What Makes a Minibinder Better Against a Cupin-Domain Protein

The target is a cupin type-2 domain-containing protein from unclassified Sphingopyxis, with this sequence: MEKTALTWTDDVSDPLFGIWRFVDPAANVIEIGTGRFAAGQKMPETGNSQHPLREISIILEGEIETKSGGKTERLRAGDIVTIPPHQIQNSRFVADTKLVYIFFGHRRCREDEDS
The binder is a 94-residue minibinder, and the starting design reads: SREEAERAFMEKMNRFLQRLTRDGGIGPFAALALYYRFRKAYREAAERRGGRREATEREAAREIARITDEFARAEDLPRRTIRRWLDRALAEPD

The predicted pose of the binder on its target:
């Protein structure tokens, strides 16, 4: 059994603090960390993103407008959101925000021959 | 202008990072964190090079390659492949 506390960076230009990352021999990954962001930041800065891992985010403070899977949601303190693998998303931080993120699943890096 | 040059360069970095999330399997928060590190590297290079575009971009690209390689190593990602994606993005026309 291991216990730690939430830790945050002190600068929104370095928004993430990684807490734990677990990788097993089958390349299954579980990552947990914290993020802090300023009102007006966008993720990504332009366009959309997607990734092969399932995302769970727990909003502790602030407010985010997230567009994903054809839906738009406002996420506030106390909300928990999940985004399935490969679902296209973008977010705008409406207020200064602190969250906990968890990513998990099978990480596969695609080689250039498929792109 | 200096602002236009930065915007064009950072759009290339955003495309690289979108590829890295999609095909490299990193999350959007990590991509955003890298975006800010890349922008900082660009701005520091611009300050040192007096805003001269070619010199700024060469220096920034070198530091961004270092940051990217360090990240790929720490994340146990295929470093050669990731570097090719970065080099391709840097080579794109504005």
């Amino acid at each position: 059994m291991e216990k730690t506390a939430l830790t945050w960076t002190d600068d929104v230009s370095d928004p993430l603090f990684g807490i734990w990352r677990f990788v097993d021999p089958a390349a299954n990954v579980i990552e947990i960390g914290t993020g802090r962001f300023a009102a007006g930041q966008k993720m990504p800065e332009t366009g959309n993103s997607q990734h092969p891992l399932r995302e769970i985010s727990i909003i502790l403070e602030g407010e985010i407008e997230t567009k994903s899977g054809g839906k738009t949601e406002r996420l506030r303190a106390g909300d928990i959101v999940t985004i399935p693998p490969h679902q296209i998303q973008n977010s705008r931080f409406v207020a200064d925000t602190k969250l906990v993120y968890i990513f998990f699943g099978h990480r596969r890096c695609r080689e250039d021959e498929d792109s | 202008s200096r602002e236009e040059a930065e915007r064009a360069f950072m759009e290339k970095m955003n495309r690289f990072l979108q590829r890295l999330t999609r095909d490299g399997g990193i999350g959007p928060f990590a991509a955003l964190a890298l975006y800010y590190r890349f922008r900082k590297a660009y701005r520091e290079a611009a300050e040192r090079r007096g805003g001269r575009r070619e010199a700024t971009e060469r220096e920034a690209a070198r530091e961004i390659a270092r940051i990217t390689d360090e990240f790929a190593r720490a994340e146990d990602l295929p470093r050669r492949t990731i570097r090719r994606w970065l080099d391709r993005a840097l080579a794109e026309p504005d």
The structures and binding effects described here are all computed; they are plausible, but they are predictions and not measurements.

Would ordering proline 28 to methionine together with glutamate 75 to aspartate give me a better binder than I have now? Pro28, on the binder's helix 2, packs against the target's Met43, His51 and Phe103. Glu75, on helix 3, forms salt bridges with the target's Arg21 and Arg107, and its backbone hydrogen-bonds to both, though it also sits near the like-charged Glu31.

No, a worse binder is predicted, so the starting design remains the best design so far. The model gives no trustworthy pose for either new side chain. Aspartate keeps the negative charge but is shorter, which may weaken the pairing with the arginines; the pair of substitutions cannot show which one matters more.

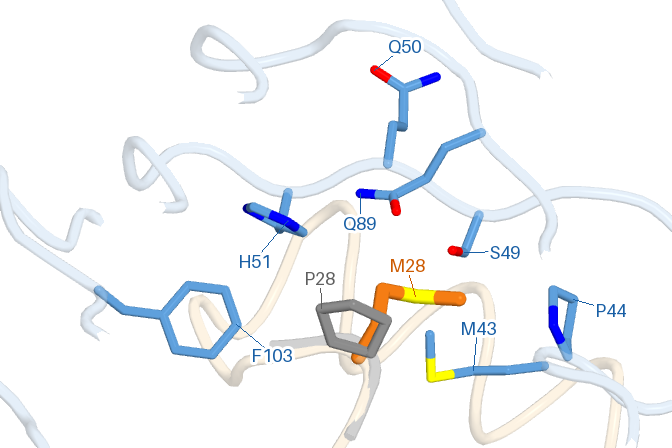
Proline 28 to methionine, laid onto the earlier design's pose, near the target's Met43, His51 and Phe103, with the old side chain in gray, the new one in orange and the target's residues in blue. Throughout, dashed lines are the polar contacts of just the one model drawn; the text counts only contacts that most of the models share.

Might the variant with threonine 21 to methionine and aspartate 23 to histidine be expected to bind the target more poorly? Both residues sit on helix 1. The side chain of Thr21 hydrogen-bonds to the backbone of the target's Gln50. Asp23 packs on the target's Arg110, forms a salt bridge with it and shares a backbone-to-backbone hydrogen bond.

Yes, poorer binding is expected, and the best design so far stands. The new contacts can't be read with confidence. A likely reason is lost polarity and charge: methionine's side chain cannot replace threonine's hydrogen bond, and histidine lacks the negative charge that suits Arg110. The two effects are not separated.

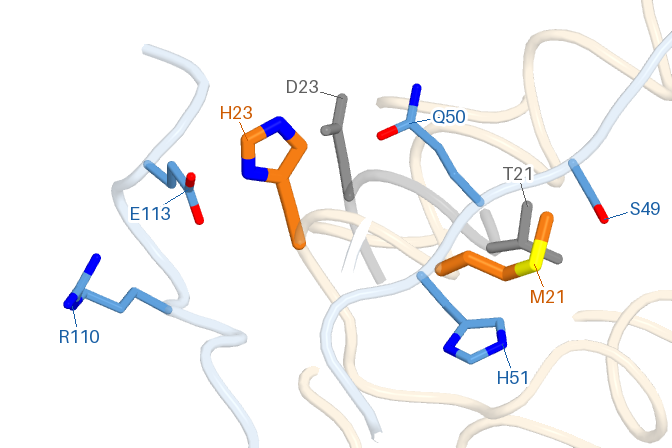
Threonine 21 to methionine and aspartate 23 to histidine, beside the target's Gln50, His51 and Arg110.

Hey, phenylalanine 29 to tyrosine: good idea or bad idea for binding? Phe29, on helix 2, is packed among the target's Leu16, Phe37, Met43, Leu99, Tyr101 and Phe103.

Good idea; predicted affinity rises, and Tyr29 is carried forward. Tyrosine keeps all of that packing and adds hydrogen bonds to the target's Glu55 and Ser57. The probable benefit is that the ring still suits the greasy surroundings while its hydroxyl satisfies polar groups. One small contact elsewhere, between the binder's Tyr36 and the target's Ser13, is lost.

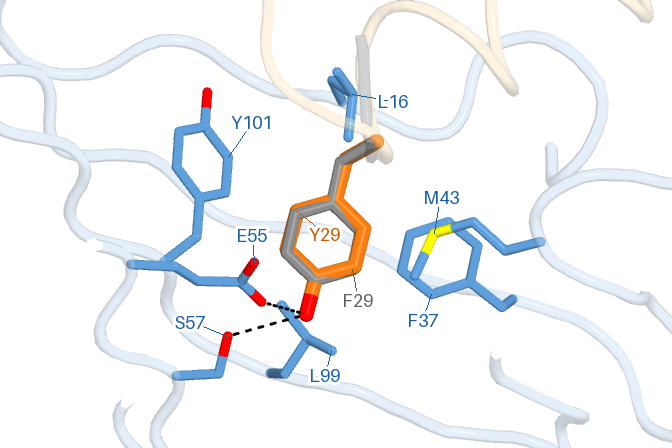
Phenylalanine 29 to tyrosine, among the target's Leu16, Phe37, Met43, Glu55, Ser57, Leu99, Tyr101 and Phe103.

Would one anticipate the variant with asparagine 14 to glutamine, tyrosine 36 to arginine, glutamate 75 to serine and arginine 84 to tyrosine to bind the target less well than the best design so far? Asn14, on helix 1, hydrogen-bonds to the target's Thr46, both side chain and backbone. Tyr36, on helix 2, packs on Gln41. Glu75 pairs with Arg21 and Arg107, and Arg84, on helix 4, pairs with Asp114.

Yes, much weaker binding is predicted, and none of the four is kept. No dependable pose emerges. Two of the substitutions remove charges that were paired with the target, which may contribute, but the blame cannot be divided among the four.

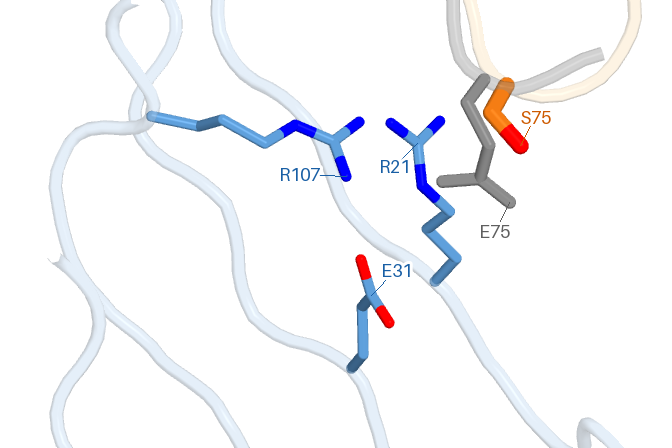
Glutamate 75 to serine, laid onto the earlier design's pose, near the target's Arg21, Glu31 and Arg107.

Would swapping the best design so far for the variant with glutamate 75 to asparagine and threonine 81 to asparagine improve our hit against the target? Glu75 still holds its salt bridges to the target's Arg21 and Arg107, while Thr81, on helix 4, packs on the target's Glu111.

No, a setback is predicted, and both positions stay as they were. The model doesn't settle where the new side chains go. Asparagine is uncharged, so it cannot form Glu75's salt bridges, a plausible reason for the loss, although the change at position 81 may share in it.

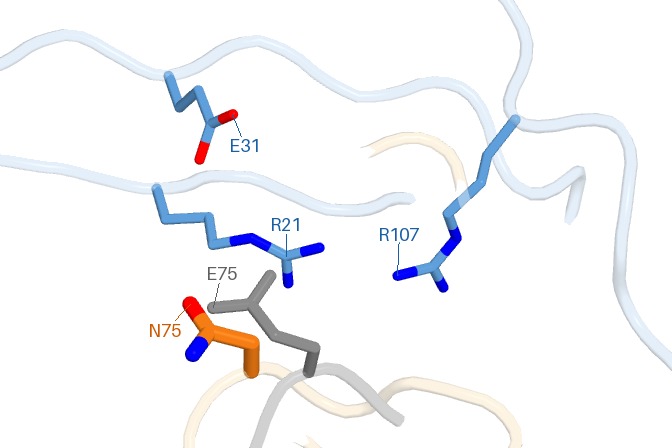
Glutamate 75 to asparagine, near the target's Arg21, Glu31 and Arg107.

Would ordering glutamate 75 to aspartate, this time alone, give me a better binder than I have now? The old side chain makes the same two salt bridges, close to the target's Glu31, and its backbone hydrogen-bonds to Arg107.

No, a worse binder is predicted, so Glu75 remains. Asp75 packs on the target's Arg21, with a backbone hydrogen bond to it, but both salt bridges and the contact with Arg107 are gone, while Glu31 is still close by. The shorter side chain probably cannot reach as well. Nearby on the binder, Thr21 exchanges its hydrogen bond to the Gln50 backbone for packing on His51, and Tyr36 regains Ser13.

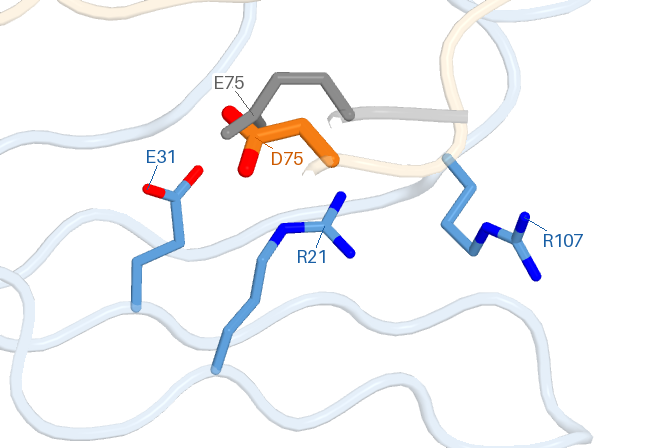
Glutamate 75 to aspartate, near the target's Arg21, Glu31 and Arg107.

Might the tyrosine 35 to arginine variant be expected to bind the target more poorly? Tyr35 lies on helix 2 and packs on the target's Glu45.

Yes, far poorer binding is expected, and Tyr35 stays. This is surprising on charge alone, since arginine could in principle pair with Glu45. With no reliable pose for the new side chain, the contacts don't explain so large a drop.

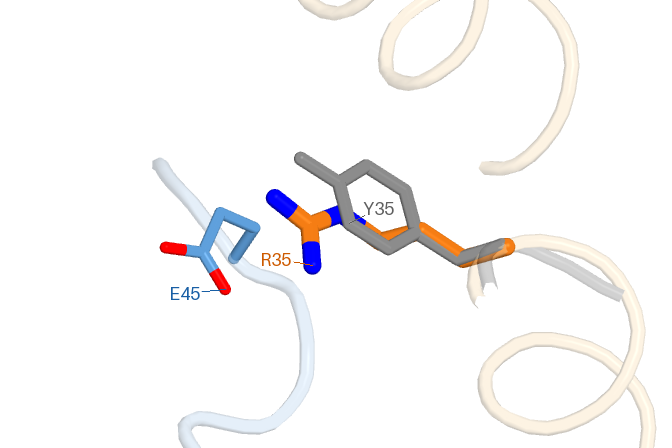
Tyrosine 35 to arginine, laid onto the earlier design's pose, beside the target's Glu45.

Hey, arginine 19 to threonine: good idea or bad idea for binding? Arg19 is on helix 1 and has no lasting contact with the target.

Neither, really; predicted binding holds steady, and the best design so far keeps its arginine. Thr19 makes no lasting contact either, which probably accounts for the lack of effect.

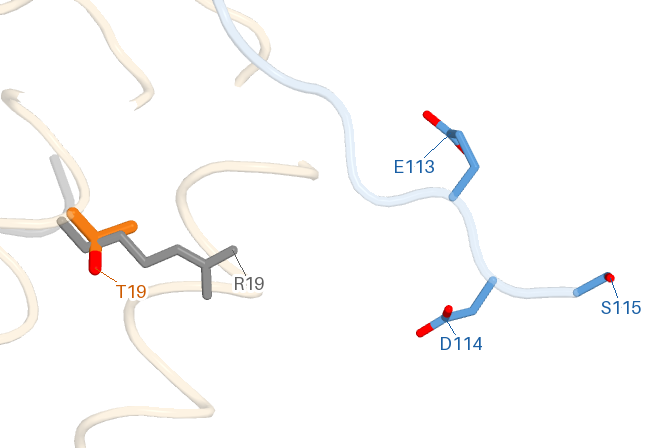
Arginine 19 to threonine, with the target's Glu113, Asp114 and Ser115 drawn.

Would one anticipate the alanine 33 to tyrosine variant to bind the target less well than the best design so far? Ala33, on helix 2, packs on the target's Pro15 and Leu16.

Yes, the prediction is for much weaker binding, and Ala33 is retained. The model offers no settled position for the tyrosine. Size is the likely problem: a bulky ring replaces a very small side chain that already lies against the target.

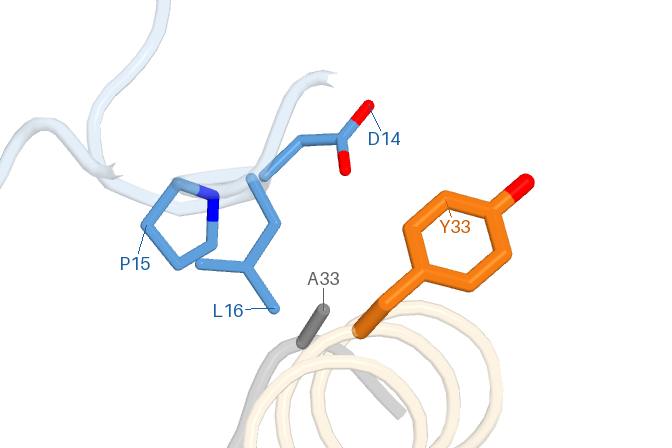
Alanine 33 to tyrosine, near the target's Asp14, Pro15 and Leu16.

Would swapping the best design so far for the arginine 22 to lysine variant improve our hit against the target? Arg22, on helix 1, packs on the target's Gln50 and shares a backbone-to-backbone hydrogen bond with it.

No, it's predicted to be a lateral change, and Arg22 stays. Lys22 makes the same contacts. Both residues are long and positively charged, and the hydrogen bond belongs to the backbone, so little is likely to change.

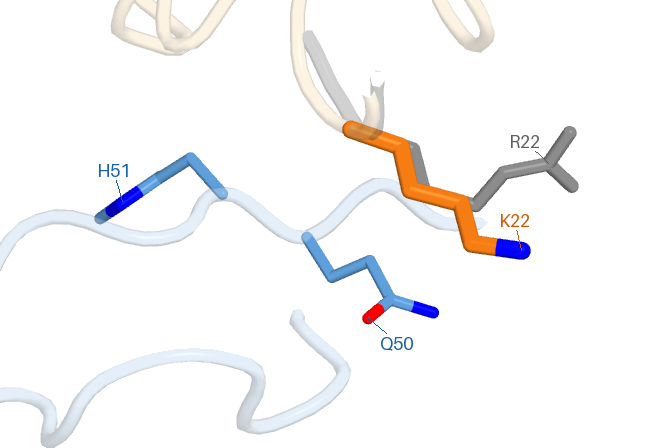
Arginine 22 to lysine, beside the target's Gln50 and His51.

Would ordering asparagine 14 to serine give me a better binder than I have now? Asn14 hydrogen-bonds to the side chain and backbone of the target's Thr46.

No, a worse binder is predicted, and Asn14 remains. Serine's placement is uncertain, but it is shorter and lacks the amide group, so it may be unable to maintain both hydrogen bonds.

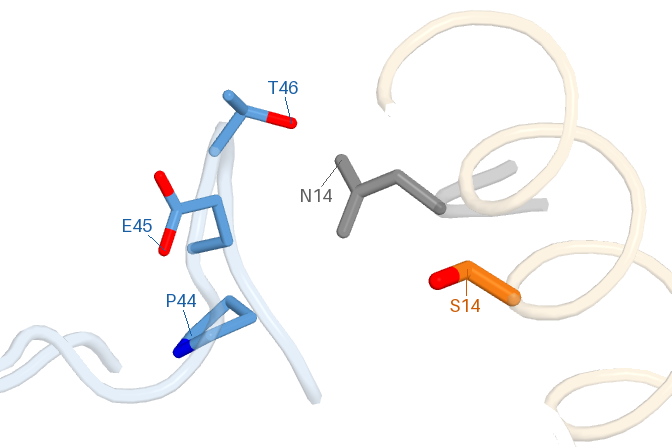
Asparagine 14 to serine, near the target's Pro44, Glu45 and Thr46.

Might the proline 28 to glycine variant be expected to bind the target more poorly? Pro28 packs on the target's Met43, His51 and Phe103.

No; binding is predicted to be similar, and the proline stays. Gly28, having no side chain, only grazes those three residues. Elsewhere, the binder's Asp76 gains a salt bridge with the target's Arg21, which may offset the lost packing.

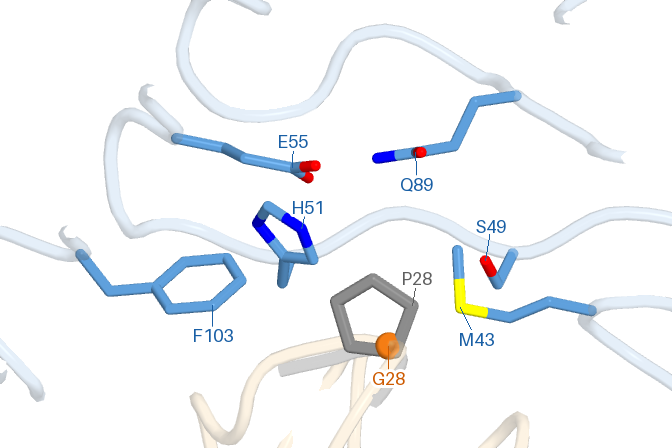
Proline 28 to glycine, near the target's Met43, His51 and Phe103.

Hey, arginine 88 to isoleucine: good idea or bad idea for binding? Arg88, on helix 4, forms a salt bridge with the target's Asp114.

Neither, really; computed binding is about level, and Arg88 is kept. Ile88 cannot form that salt bridge and has only a faint contact with the target's Asp112. The pairing with Asp114 therefore seems to contribute little.

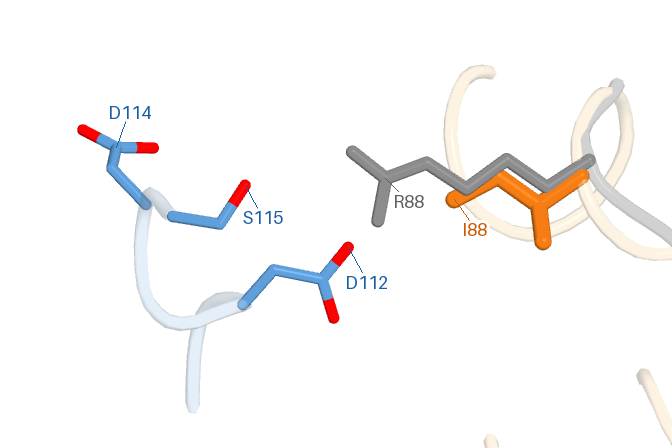
Arginine 88 to isoleucine, near the target's Asp112, Asp114 and Ser115.

Would one anticipate the variant with aspartate 23 to glutamate and glutamate 75 to arginine to bind the target less well than the best design so far? Asp23 now has just its backbone-to-backbone hydrogen bond with the target's Arg110. Glu75 pairs with Arg21 and Arg107, near Glu31.

No; better binding is predicted, and both substitutions are carried forward. Arg75 forms a salt bridge with the target's Glu31 and keeps the backbone hydrogen bond to Arg107, though it now sits near the like-charged Arg21. Glu23 makes only slight contact with Cys109. The binder's Pro78 and Arg79 gain contacts around Arg110 and Glu111, while Glu11 loses a hydrogen bond to Thr46 and Tyr29 loses its one to Glu55. Turning a repulsion from Glu31 into an attraction may help, but the two substitutions are not tested apart.

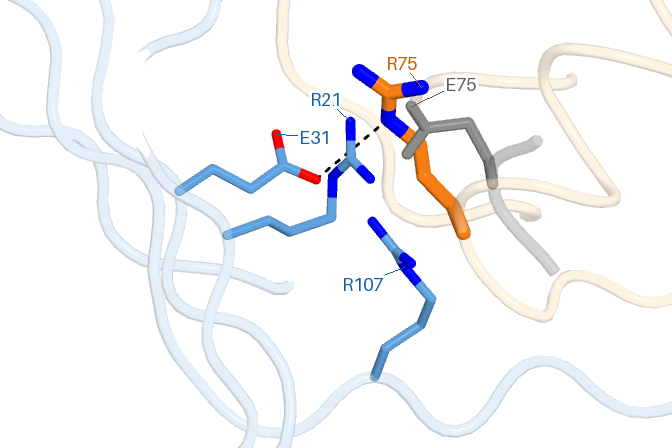
Glutamate 75 to arginine, near the target's Arg21, Glu31 and Arg107.

Would swapping the best design so far for the tyrosine 36 to leucine variant improve our hit against the target? Tyr36 packs on the target's Ser13, Pro15 and Gln41, and hydrogen-bonds to Gln41.

Yes, an improvement is predicted, and Leu36 is carried forward. Leucine itself keeps only the packing on Pro15, while the binder's Gln18 gains packing on Ser49 and Leu32 gains it on Gln41. A nonpolar side chain suits Pro15, but with fewer direct contacts than before, the gain is only partly explained.

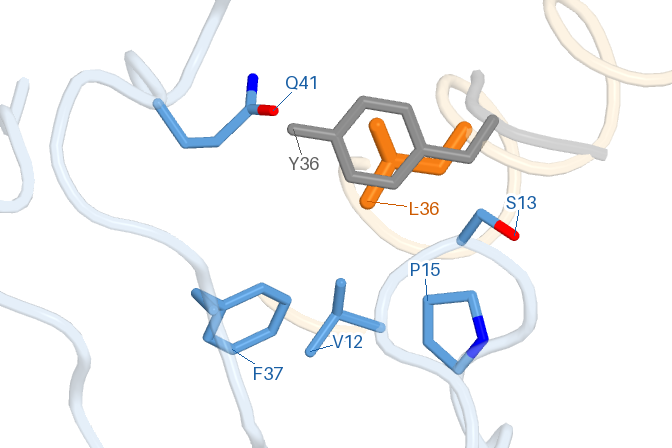
Tyrosine 36 to leucine, near the target's Val12, Ser13, Pro15, Phe37 and Gln41.

Would ordering glycine 27 to threonine give me a better binder than I have now? Gly27, in the loop between helices 1 and 2, lightly brushes the target's His51 and Phe103.

No, an equivalent binder is predicted, so the best design so far keeps its glycine. Thr27 does pack on Phe103. Around it, Gln18 gains side-chain hydrogen bonds to the backbone of Thr46 and Asn48 but loses packing on Pro44 and Ser49, and Thr21 trades its hydrogen bond to the Gln50 backbone for packing on His51. These gains and losses may roughly cancel.

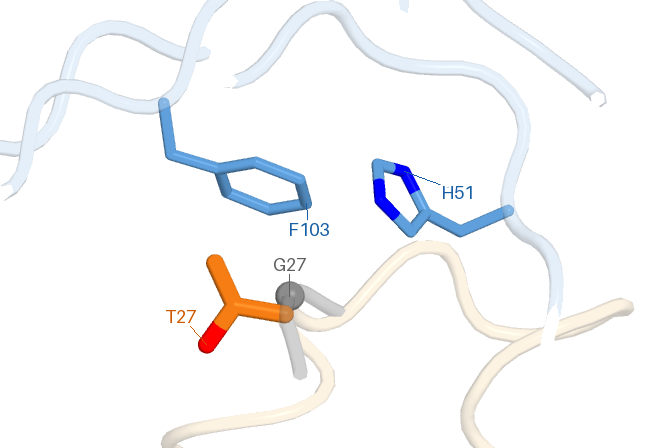
Glycine 27 to threonine, near the target's His51 and Phe103.

Might the variant with glycine 25 to tyrosine, glycine 27 to threonine, phenylalanine 71 to tyrosine and arginine 80 to methionine be expected to bind the target more poorly? Gly25, in the same loop, offers a backbone hydrogen bond to the target's Arg107, and Gly27 barely meets His51 and Phe103. Phe71, on helix 3, has no steady contact. Arg80, on helix 4, packs on Glu111 and hydrogen-bonds to it through its backbone.

No; it should bind better, according to the prediction, and all four are carried forward. Tyr25 hydrogen-bonds to the target's Glu113 and Thr27 packs on Phe103, while Tyr71 and Met80 make no steady contact. The whole pose shifts: Glu23 gains a salt bridge with Arg108, Tyr29 regains its hydrogen bond to Glu55, and Pro28 moves from Met43 and Glu55 onto Phe103. Thr21 loses its hydrogen bond to the Gln50 backbone. The added polar and charged contacts may favor binding. Threonine 27 alone was neutral in the preceding variant, so it does not explain the gain by itself; the other three are not isolated.

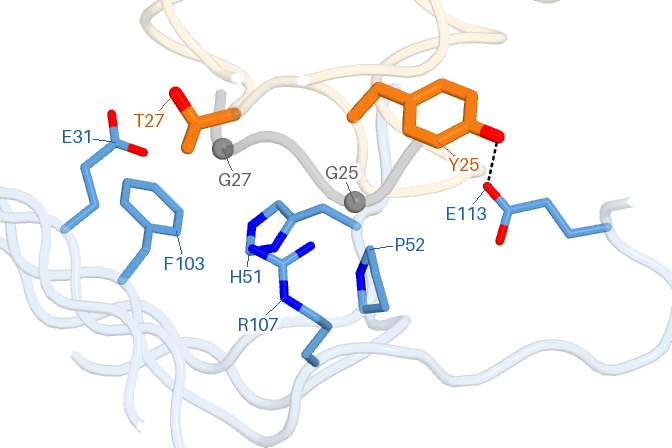
Glycine 25 to tyrosine and glycine 27 to threonine, near the target's His51, Phe103, Arg107 and Glu113.

Which design is the best overall? It is this last variant, predicted to bind far better than the starting design, and its sequence is: SREEAERAFMEKMNRFLQRLTREGYITPYAALALYLRFRKAYREAAERRGGRREATEREAAREIARITDEYARARDLPRMTIRRWLDRALAEPD

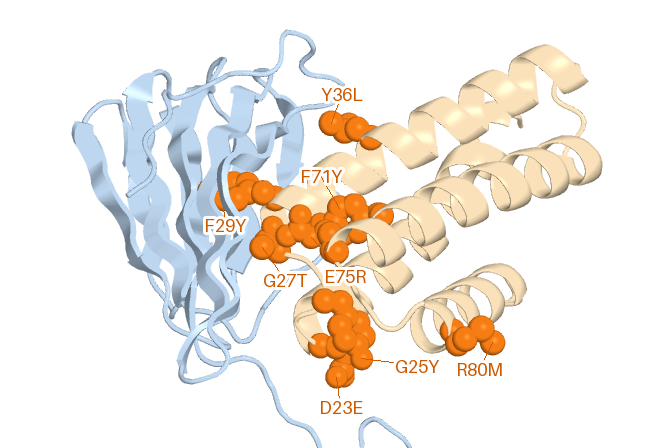
The whole final complex, with the target in pale blue, the binder in pale orange and the side chains that differ from the start shown as orange spheres.

So what does this target want from a binder? The predictions favor an aromatic residue with a hydroxyl at position 29, where tyrosine fills the pocket lined by Leu16, Phe37, Met43, Leu99, Tyr101 and Phe103 and also reaches Glu55 and Ser57. Beside it, position 33 should stay small, and position 36 does better as leucine than as tyrosine. Tyrosine 35 is worth keeping, though its contacts don't say why arginine fares so badly there.

On helix 1, asparagine 14 suits Thr46, and serine is a poor substitute. At position 75, a long charged side chain looks best: glutamate can pair with Arg21 and Arg107, and arginine with Glu31. Aspartate is worse on its own, and the uncharged replacements appear only in losing combinations. Arginine's advantage there arrives together with glutamate 23, so it remains a likely benefit, not a proven one. An acidic residue at position 23 also seems sensible near Arg108 and Arg110, while histidine was tried only alongside another change.

Positions 19, 22 and 88 tolerate the substitutions tried, as does position 28 with glycine, so they seem less promising places to look for gains. In the loop, tyrosine 25 and threonine 27 belong to a favorable combination, but how much each contributes is still open.